Residue replacements in a minibinder against a formylmethanofuran dehydrogenase subunit E domain protein

The target is a formylmethanofuran dehydrogenase subunit E domain-containing protein from Thermodesulfobacteriota.

Target sequence: MRSDASPELFDLLARLHGHRCPMSILGARLGLAAVEALAPLPDRKRRGRYLHRTCALDGVQVTTGCTLGNGNLEVVPRGRHRLELGLEGEPLRVAAELTEEALARGRAWLEAGRDEAILRALERCDPDEILRVERIG

Starting binder sequence: MSEAEILNKLIQNGEVIFMLETMDNAKQLRKMFKSYFKHLGIDKDVDKLSDDEIKEMARELIELELKRLDEYDLEEVEEYKEELREKIEKLSN

Computed backbone of the complex, before any changes:
Amino acid sequence: MRSDASPELFDLLARLHGHRCPMSILGARLGLAAVEALAPLPDRKRRGRYLHRTCALDGVQVTTGCTLGNGNLEVVPRGRHRLELGLEGEPLRVAAELTEEALARGRAWLEAGRDEAILRALERCDPDEILRVERIG
Amino acid sequence: MSEAEILNKLIQNGEVIFMLETMDNAKQLRKMFKSYFKHLGIDKDVDKLSDDEIKEMARELIELELKRLDEYDLEEVEEYKEELREKIEKLSN
């Protein structure tokens, strides 16, 4: 499974979020990467912690199924662009965190007058350019 | 629209705090404020604000975020709050 998600996912995210922006897109990229690393247990619910309070939350919720509404997403705003994910009732097992390059691209988007080409690149680029995944439990 | 209403509208946009964390000077901050005022429909001319007023607005936004973070009783959040206080000091010079 590729972690560079279908165009349909990002179109859905934009409708949910209300616009396209780097943080919402990067949140989805984090969620896809973390879900892939967690391994496929199709009948088990996930739980997660996101370590900041930004637009990325919508991307994380759409991709992981962990939401504030269903009680499976905890937000701990400590200034890190990091998602920790596991199975409900178990310790968190994986983390995905944005690189400095991802953050720099988000700033470049704003500096370039909200350039849509930068957003499309964030949707499509190799995950290794924008995030790192690690096992934590 | 009052100053308080403008600040609340800005801080509720989850990208604004991200930009504030990484911007150190009035030139960067002015460009950011111009972009988000336009995006959010805020009817105020950012180009009429002095560099000092731009930095003050950034500090006021960070102070507002610090108050919002008071909802959390976690050491991890306290460490982040200290980082934000340091940012306020940097913007004072």
């Amino acid at each position: 499974m590729r972690s560079d998600a279908s165009p349909e996912l990002f179109d859905l995210l934009a409708r949910l979020h209300g616009h396209r922006c780097p943080m919402s897109i990067l949140g989805a990229r984090l969620g896809l990467a973390a879900v892939e690393a967690l391994a496929p247990l199709p009948d088990r619910k996930r739980r997660g912690r996101y370590l900041h309070r930004t637009c990325a939350l919508d991307g994380v919720q759409v991709t992981t199924g962990c939401t504030l509404g269903n009680g499976n997403l905890e937000v701990v705003p400590r200034g890190r662009h990091r998602l920790e994910l596991g199975l409900e009732g178990e310790p968190l097992r994986v983390a995905a965190e944005l690189t400095e390059e991802a953050l720099a691209r988000g700033r470049a988007w704003l500096e370039a007058g909200r350039d849509e080409a930068i957003l499309r690149a964030l949707e499509r680029c190799d995950p290794d350019e924008i995030l790192r995944v690690e096992r934590i439990g | 629209m009052s100053e308080a209403e403008i600040l609340n509208k800005l801080i509720q946009n989850g990208e604004v705090i991200f930009m504030l964390e990484t911007m150190d000077n009035a030139k960067q901050l002015r460009k950011m404020f111009k972009s988000y005022f336009k995006h959010l429909g805020i009817d105020k001319d950012v180009d009429k604000l002095s560099d000092d007023e731009i930095k003050e607005m950034a500090r006021e936004l960070i102070e507002l975020e610090l108050k919002r973070l008071d909802e959390y009783d976690l050491e991890e959040v306290e460490e982040y709050k200290e980082e934000l206080r340091e940012k306020i000091e940097k913007l004072s010079n």

All structures and effects described here are computed rather than measured, with each effect judged from a predicted interface.

Design 1 introduces E65Y and L69Q into the starting binder, the initial reference. Its predicted affinity comes out far behind. Binder E65 forms a salt bridge with target R53, whereas the neutral tyrosine finds no lasting partner. Q69 still rests on target P77, but binder E76 loses its salt bridge to target R78. The loss of charge pairing is a plausible cause.

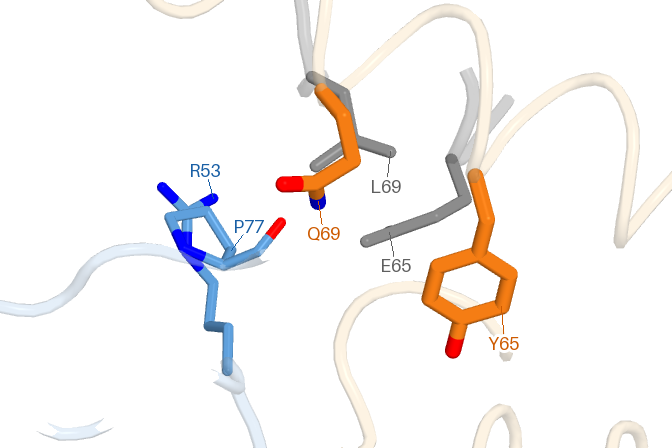
E65Y and L69Q near target R53 and P77, with old side chains gray, new ones orange and target residues blue. Here and below, any dashes link polar atoms that lie close in one sampled model; the text counts only contacts that most of the models share.

Design 2 combines L69F and E76D, and the modeled complex suggests much looser binding than the reference. F69 keeps the contact with target P77. The shorter D76 pairs with target R78 but no longer with R49, while the backbone of binder I11 gains a hydrogen bond to target R53. These mixed changes do not single out either replacement.

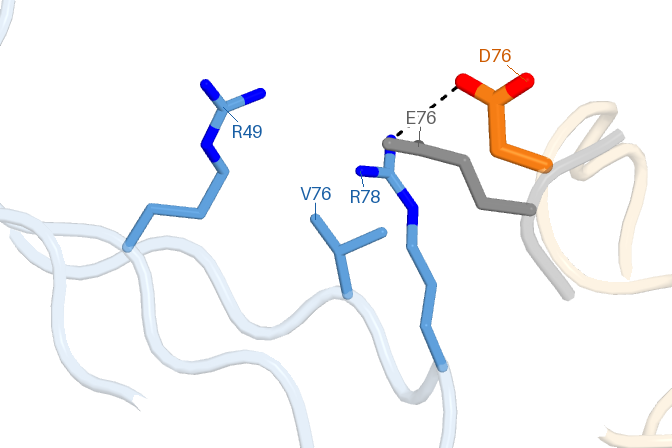
E76D beside target R49, V76 and R78.

With Y36L and H39Q in design 3, predicted binding weakens greatly. Binder Y36 lies against target L110 and R114, while the smaller leucine only grazes R114. Q39 hydrogen-bonds to target H19 and R114, where the histidine packs. Lost aromatic packing may outweigh the new polar contacts.

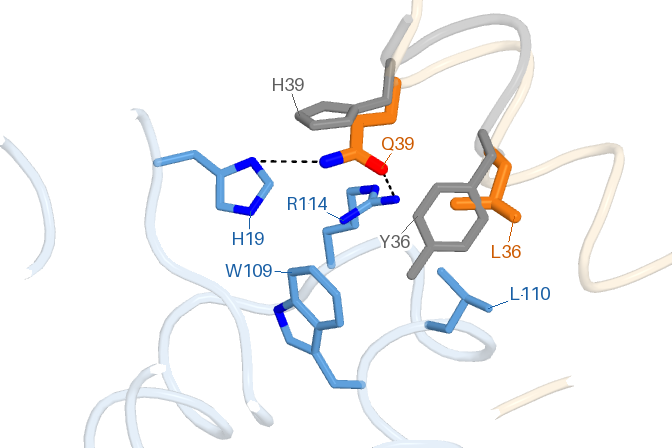
Y36L and H39Q with target H19, W109, L110 and R114.

Design 4 carries E21I and Y72Q, and its computed affinity falls far behind the reference. In the reference, binder E21 hydrogen-bonds to target H52, which an isoleucine side chain cannot do, and binder Y72 lies against target P77. The variant cannot be placed reliably on the target, so its own contacts are unknown.

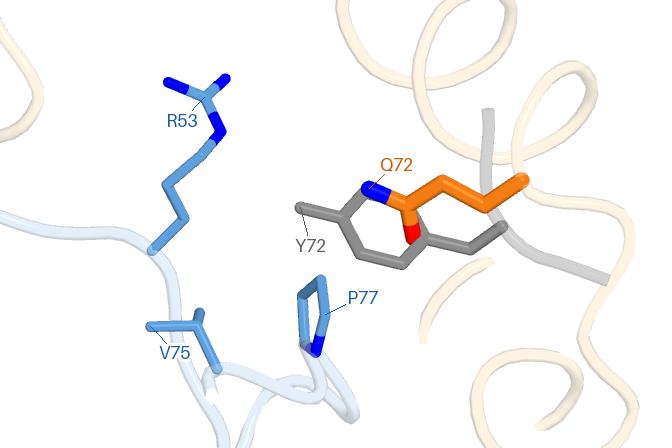
Y72Q near target R53, V75 and P77.

Design 5 pairs G14R with E76D, and the modeled complex suggests tighter binding. Binder G14, in a loop, hardly reaches target T54 and C55. Arginine packs against both and hydrogen-bonds to the backbone of target R53, despite their like charges. D76 touches target V76 and holds R78 through a salt bridge and a backbone hydrogen bond. Since E76D also appears in design 2, G14R is the likelier source of the gain, though it is not tested alone. This design becomes the reference, with both replacements retained.

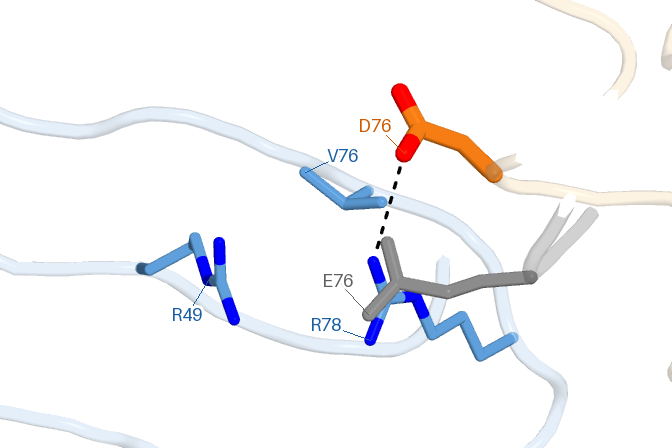
E76D with target R49, V76 and R78.

With E15R and F18K in design 6, binding is expected to weaken sharply. In the reference, these helix 2 residues meet largely nonpolar surfaces: binder E15 lies against target C21, C55 and W109, and binder F18 against target M23, L103 and G106. The variant has no dependable bound arrangement, perhaps because these sites accommodate positive charge poorly.

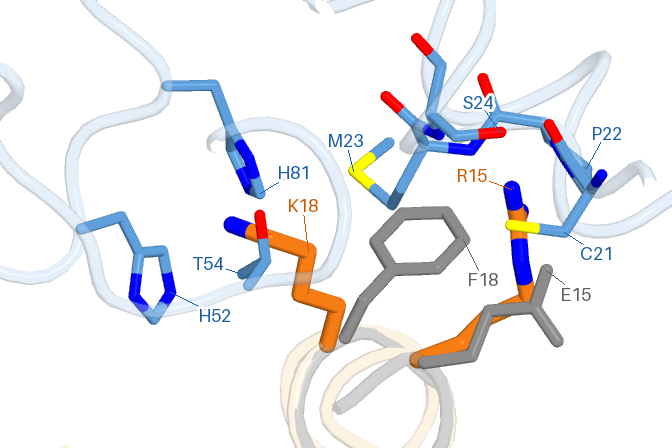
E15R and F18K laid onto the reference pose, near target C21, M23, H52, T54 and H81.

The predicted affinity of design 7, with F18L and Y80D, comes out far behind the reference. Leucine offers less surface than F18 to the patch around target M23. Aspartate removes the helix 5 ring that lies against target H52, R78 and G79. Either loss could matter, but the variant's placement is too uncertain to tell.

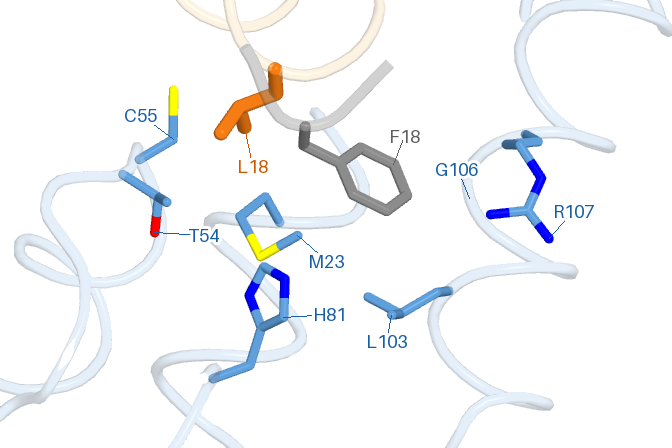
F18L among target M23, H81, L103, G106 and R107.

Design 8 carries Y72F and V77T, and the modeled complex suggests much looser binding. Both original binder residues rest on target P77, whereas F72 makes no consistent contact and the more polar T77 only brushes it. Binder L74 now meets that proline, and binder D76 shifts its packing from target V76 to R78, apparently without compensating.

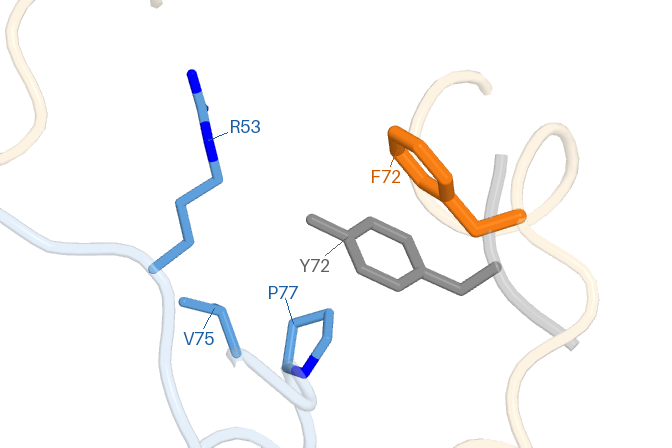
Y72F near target R53, V75 and P77.

With S35M and V77L in design 9, computed binding weakens greatly. M35 spreads over target W109, L110 and R114 but gives up the serine's hydrogen bond to R114, and L77 reaches target R78 as well as P77. Elsewhere, binder E15, H39 and D76 lose packing against target C55, R114 and V76, respectively, although D76 gains it against R78. The added bulk may disturb the wider fit.

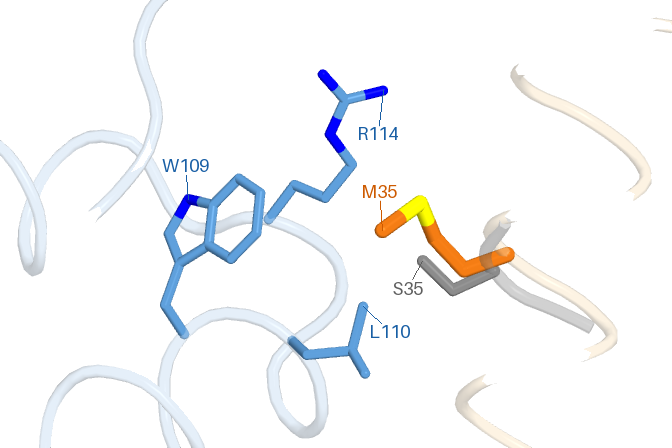
S35M beside target W109, L110 and R114.

Design 10 combines F18M and S35D, and its expected affinity trails the reference by a wide margin. A flexible chain replaces the ring against target M23, L103 and G106, and a charge replaces the serine beside target L110 and R114. Either might fit poorly, but no trustworthy pose is available to check.

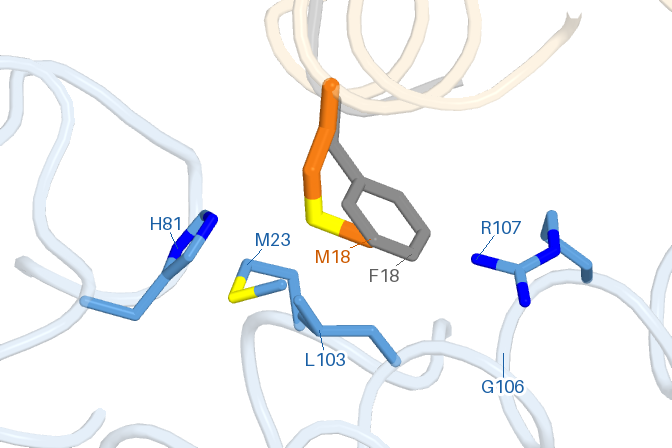
F18M among target M23, H81, L103, G106 and R107.

For design 11, with R14E and E15N, modeling suggests much looser binding. The replacements reverse the charge of the binder residue that bonds to the target R53 backbone and shorten its neighbor, which lies against target C21, C55 and W109. The variant's position is unresolved, and the two effects cannot be separated.

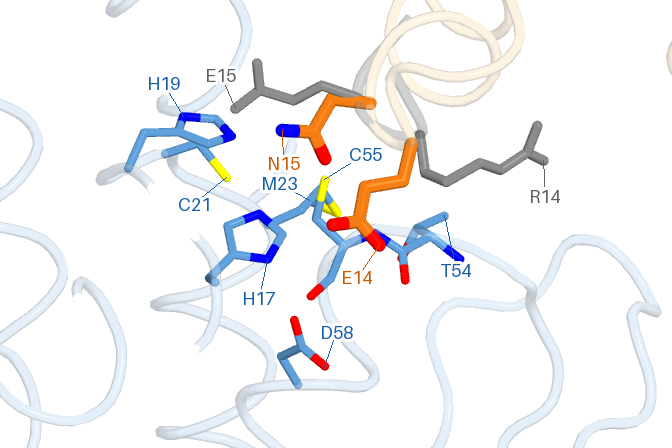
R14E and E15N laid onto the reference pose, near target H19, C21, T54 and C55.

With M19Y and H39Q in design 12, predicted binding improves. Binder M19 touches target W109 and L110, whereas tyrosine packs against G106 and L110 and hydrogen-bonds to the G106 backbone. Q39 trades packing against target R114 for a hydrogen bond. Binder E15 shifts from target W109 to H19, and binder S35 leaves target L110. The new hydrogen bonds may explain the gain, although design 3 shows that H39Q does not ensure one. Both replacements pass into the new reference.

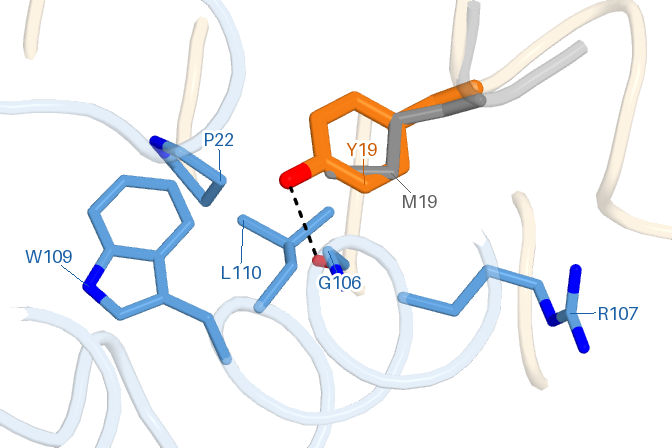
M19Y with target P22, G106, R107, W109 and L110.

The computed affinity of design 13, with M32L and Y80E, comes out far behind the reference. Binder M32 normally touches target L110, and binder Y80 covers target H52, R78 and G79. The variant has no reliable pose. As in design 7, an acid may be a poor substitute for the ring, even beside an arginine, but M32L could also contribute.

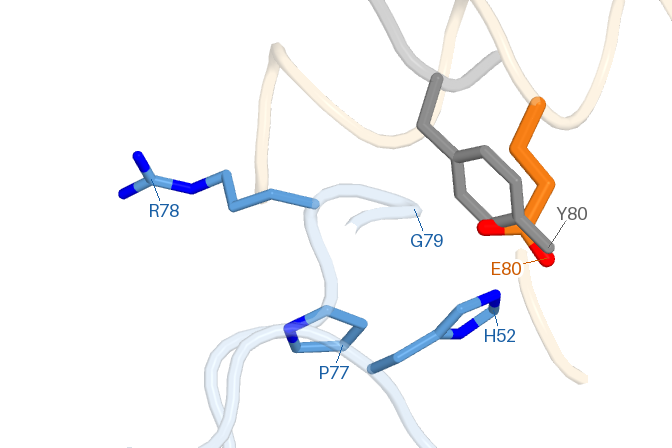
Y80E beside target H52, P77, R78 and G79.

Design 14 introduces Q12N and M23F, and the modeled complex suggests tighter binding. Binder position 12 has no persistent target contact before or after. The binder's loop residue M23 only skims target L110 and E111, while phenylalanine packs against both and against R107. Binder F18 and E21 gain packing against target H81 and H52, respectively, and binder E15 loses its packing against target H19. The ring's fuller coverage of the target helix is the likely benefit, and this design becomes the reference with both replacements.

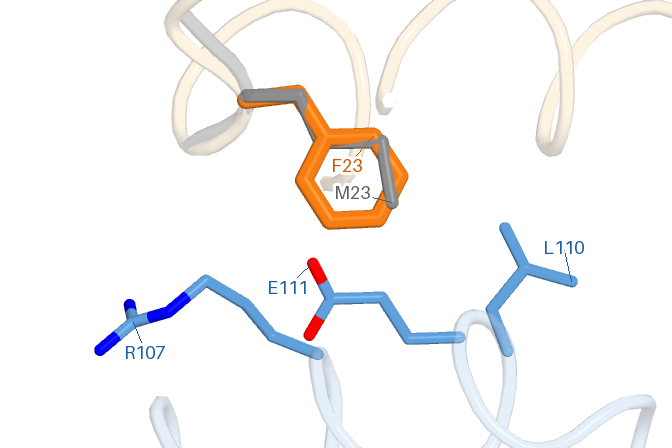
Binder M23F with target R107, L110 and E111.

With E15K and L69A in design 15, binding is predicted to weaken greatly. Binder E15 hydrogen-bonds to target H19 and lies against C21 and C55, while binder L69 rests on target P77. Charge reversal at one site and truncation at the other could each be costly, although the variant's contacts cannot be assigned with confidence.

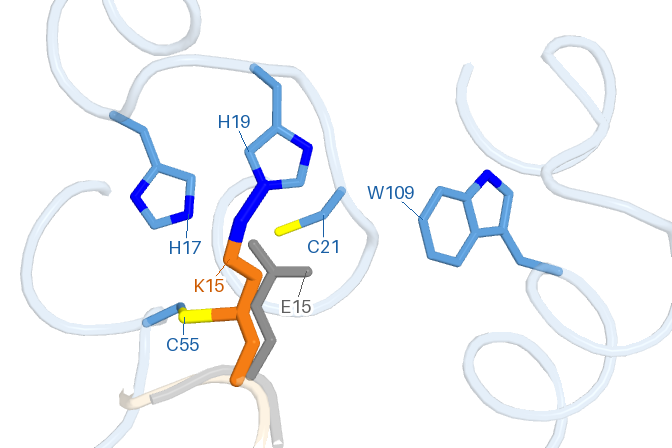
E15K among target H17, H19, C21, C55 and W109.

Design 16 carries Y36F and Y80K, and its modeled affinity falls far behind the reference. F36 keeps the contact with target L110. K80 still meets target R78 and G79 but not H52, and binder E21 also stops packing against that histidine. Reduced coverage of target H52 is a reasonable explanation, though a role for the missing Y36 hydroxyl is not excluded.

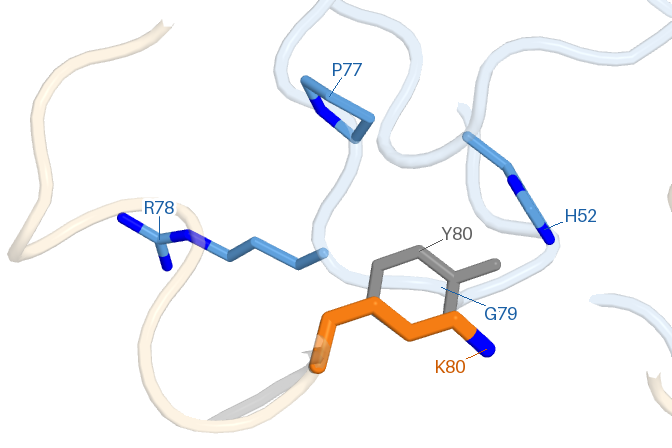
Y80K beside target H52, P77, R78 and G79.

For design 17, with E21D and Y36D, modeling suggests much looser binding. The shorter D21 may fail to reach target H52, the glutamate's hydrogen-bond partner, and D36 puts a charge where a ring meets target L110. Both readings are tentative because no convincing bound structure emerges.

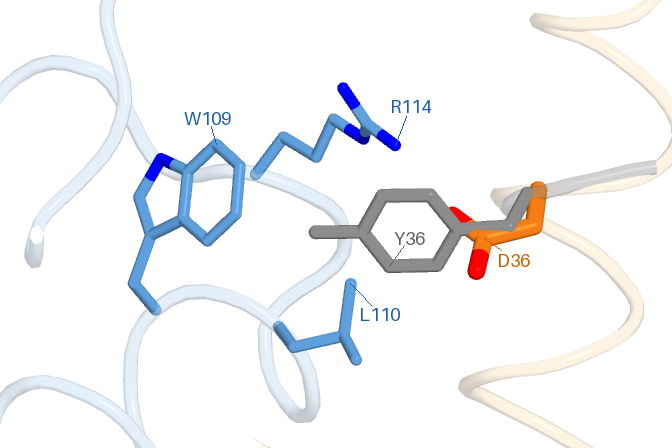
Y36D laid onto the reference pose, near target W109, L110 and R114.

With K31Y and Y36E in design 18, predicted binding weakens. Binder K31 hydrogen-bonds to the backbone of target E111, whereas tyrosine bonds to that of G113 and packs against L110 and E111. E36 gives up target L110 for a salt bridge with R114. Binder E15 also pairs with target R114 and leaves C21 and C55, so the new charge pairs may not repay the lost packing.

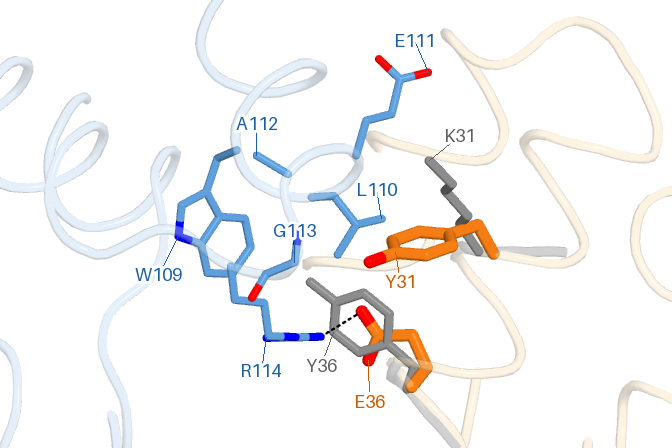
K31Y and Y36E with target L110, E111, G113 and R114.

The expected affinity of design 19, with R14E and Y19N, comes out far behind the reference. Binder R14 and Y19 hydrogen-bond to the target backbone at R53 and G106, respectively. Glutamate lacks arginine's donor groups, and asparagine lacks tyrosine's reach. Both bonds may be lost, though the variant's placement is uncertain.

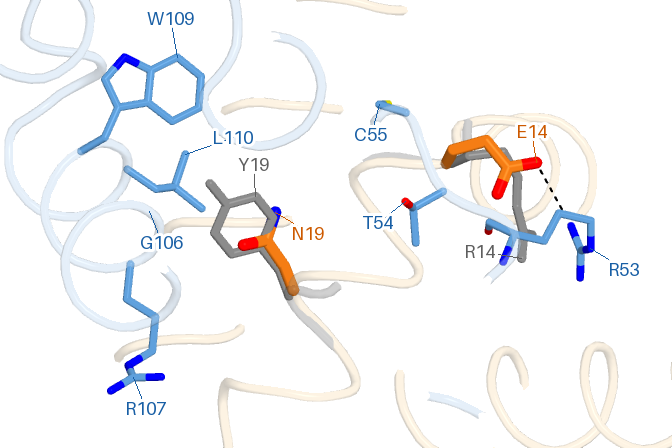
R14E and Y19N with target R53, T54, G106 and L110.

Design 14 is the best overall. It carries Q12N, G14R, M19Y, M23F, H39Q and E76D, has a confidently modeled interface, and is predicted to bind far better than the starting binder.

Final binder sequence: MSEAEILNKLINNREVIFYLETFDNAKQLRKMFKSYFKQLGIDKDVDKLSDDEIKEMARELIELELKRLDEYDLEDVEEYKEELREKIEKLSN

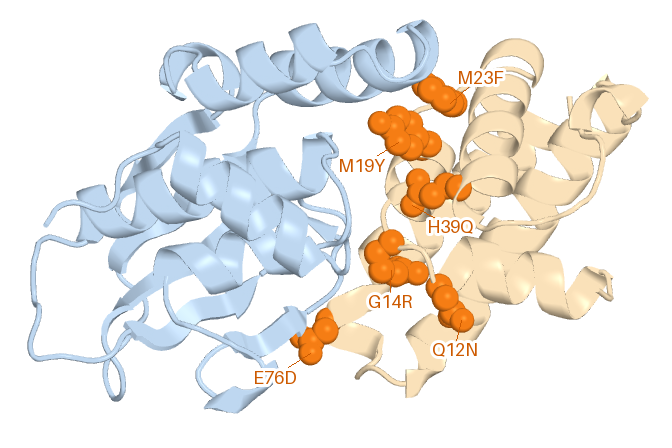
The final complex, with the target pale blue, the binder pale orange and side chains that differ from the start as orange spheres.

Because replacements come in pairs, the preferences of single positions remain inferences. The predictions favor aromatic binder residues along the target helix from L103 to E111: F18, Y19 and F23, supported by M32 and Y36. Around target H52 and P77 to G79, they favor keeping binder L69, Y72, V77 and Y80, with an acid at position 76 to pair with target R78.

The favored polar contacts join binder R14 to the target R53 backbone, binder E15 to target H19, binder E21 to target H52, and the neutral binder residues S35 and Q39 to target R114. The predictions disfavor designs that reverse the charge at binder position 14 or 15, remove the ring at 18, 36 or 80, disturb the packing around target P77, or add bulk at binder positions 35 and 77 together.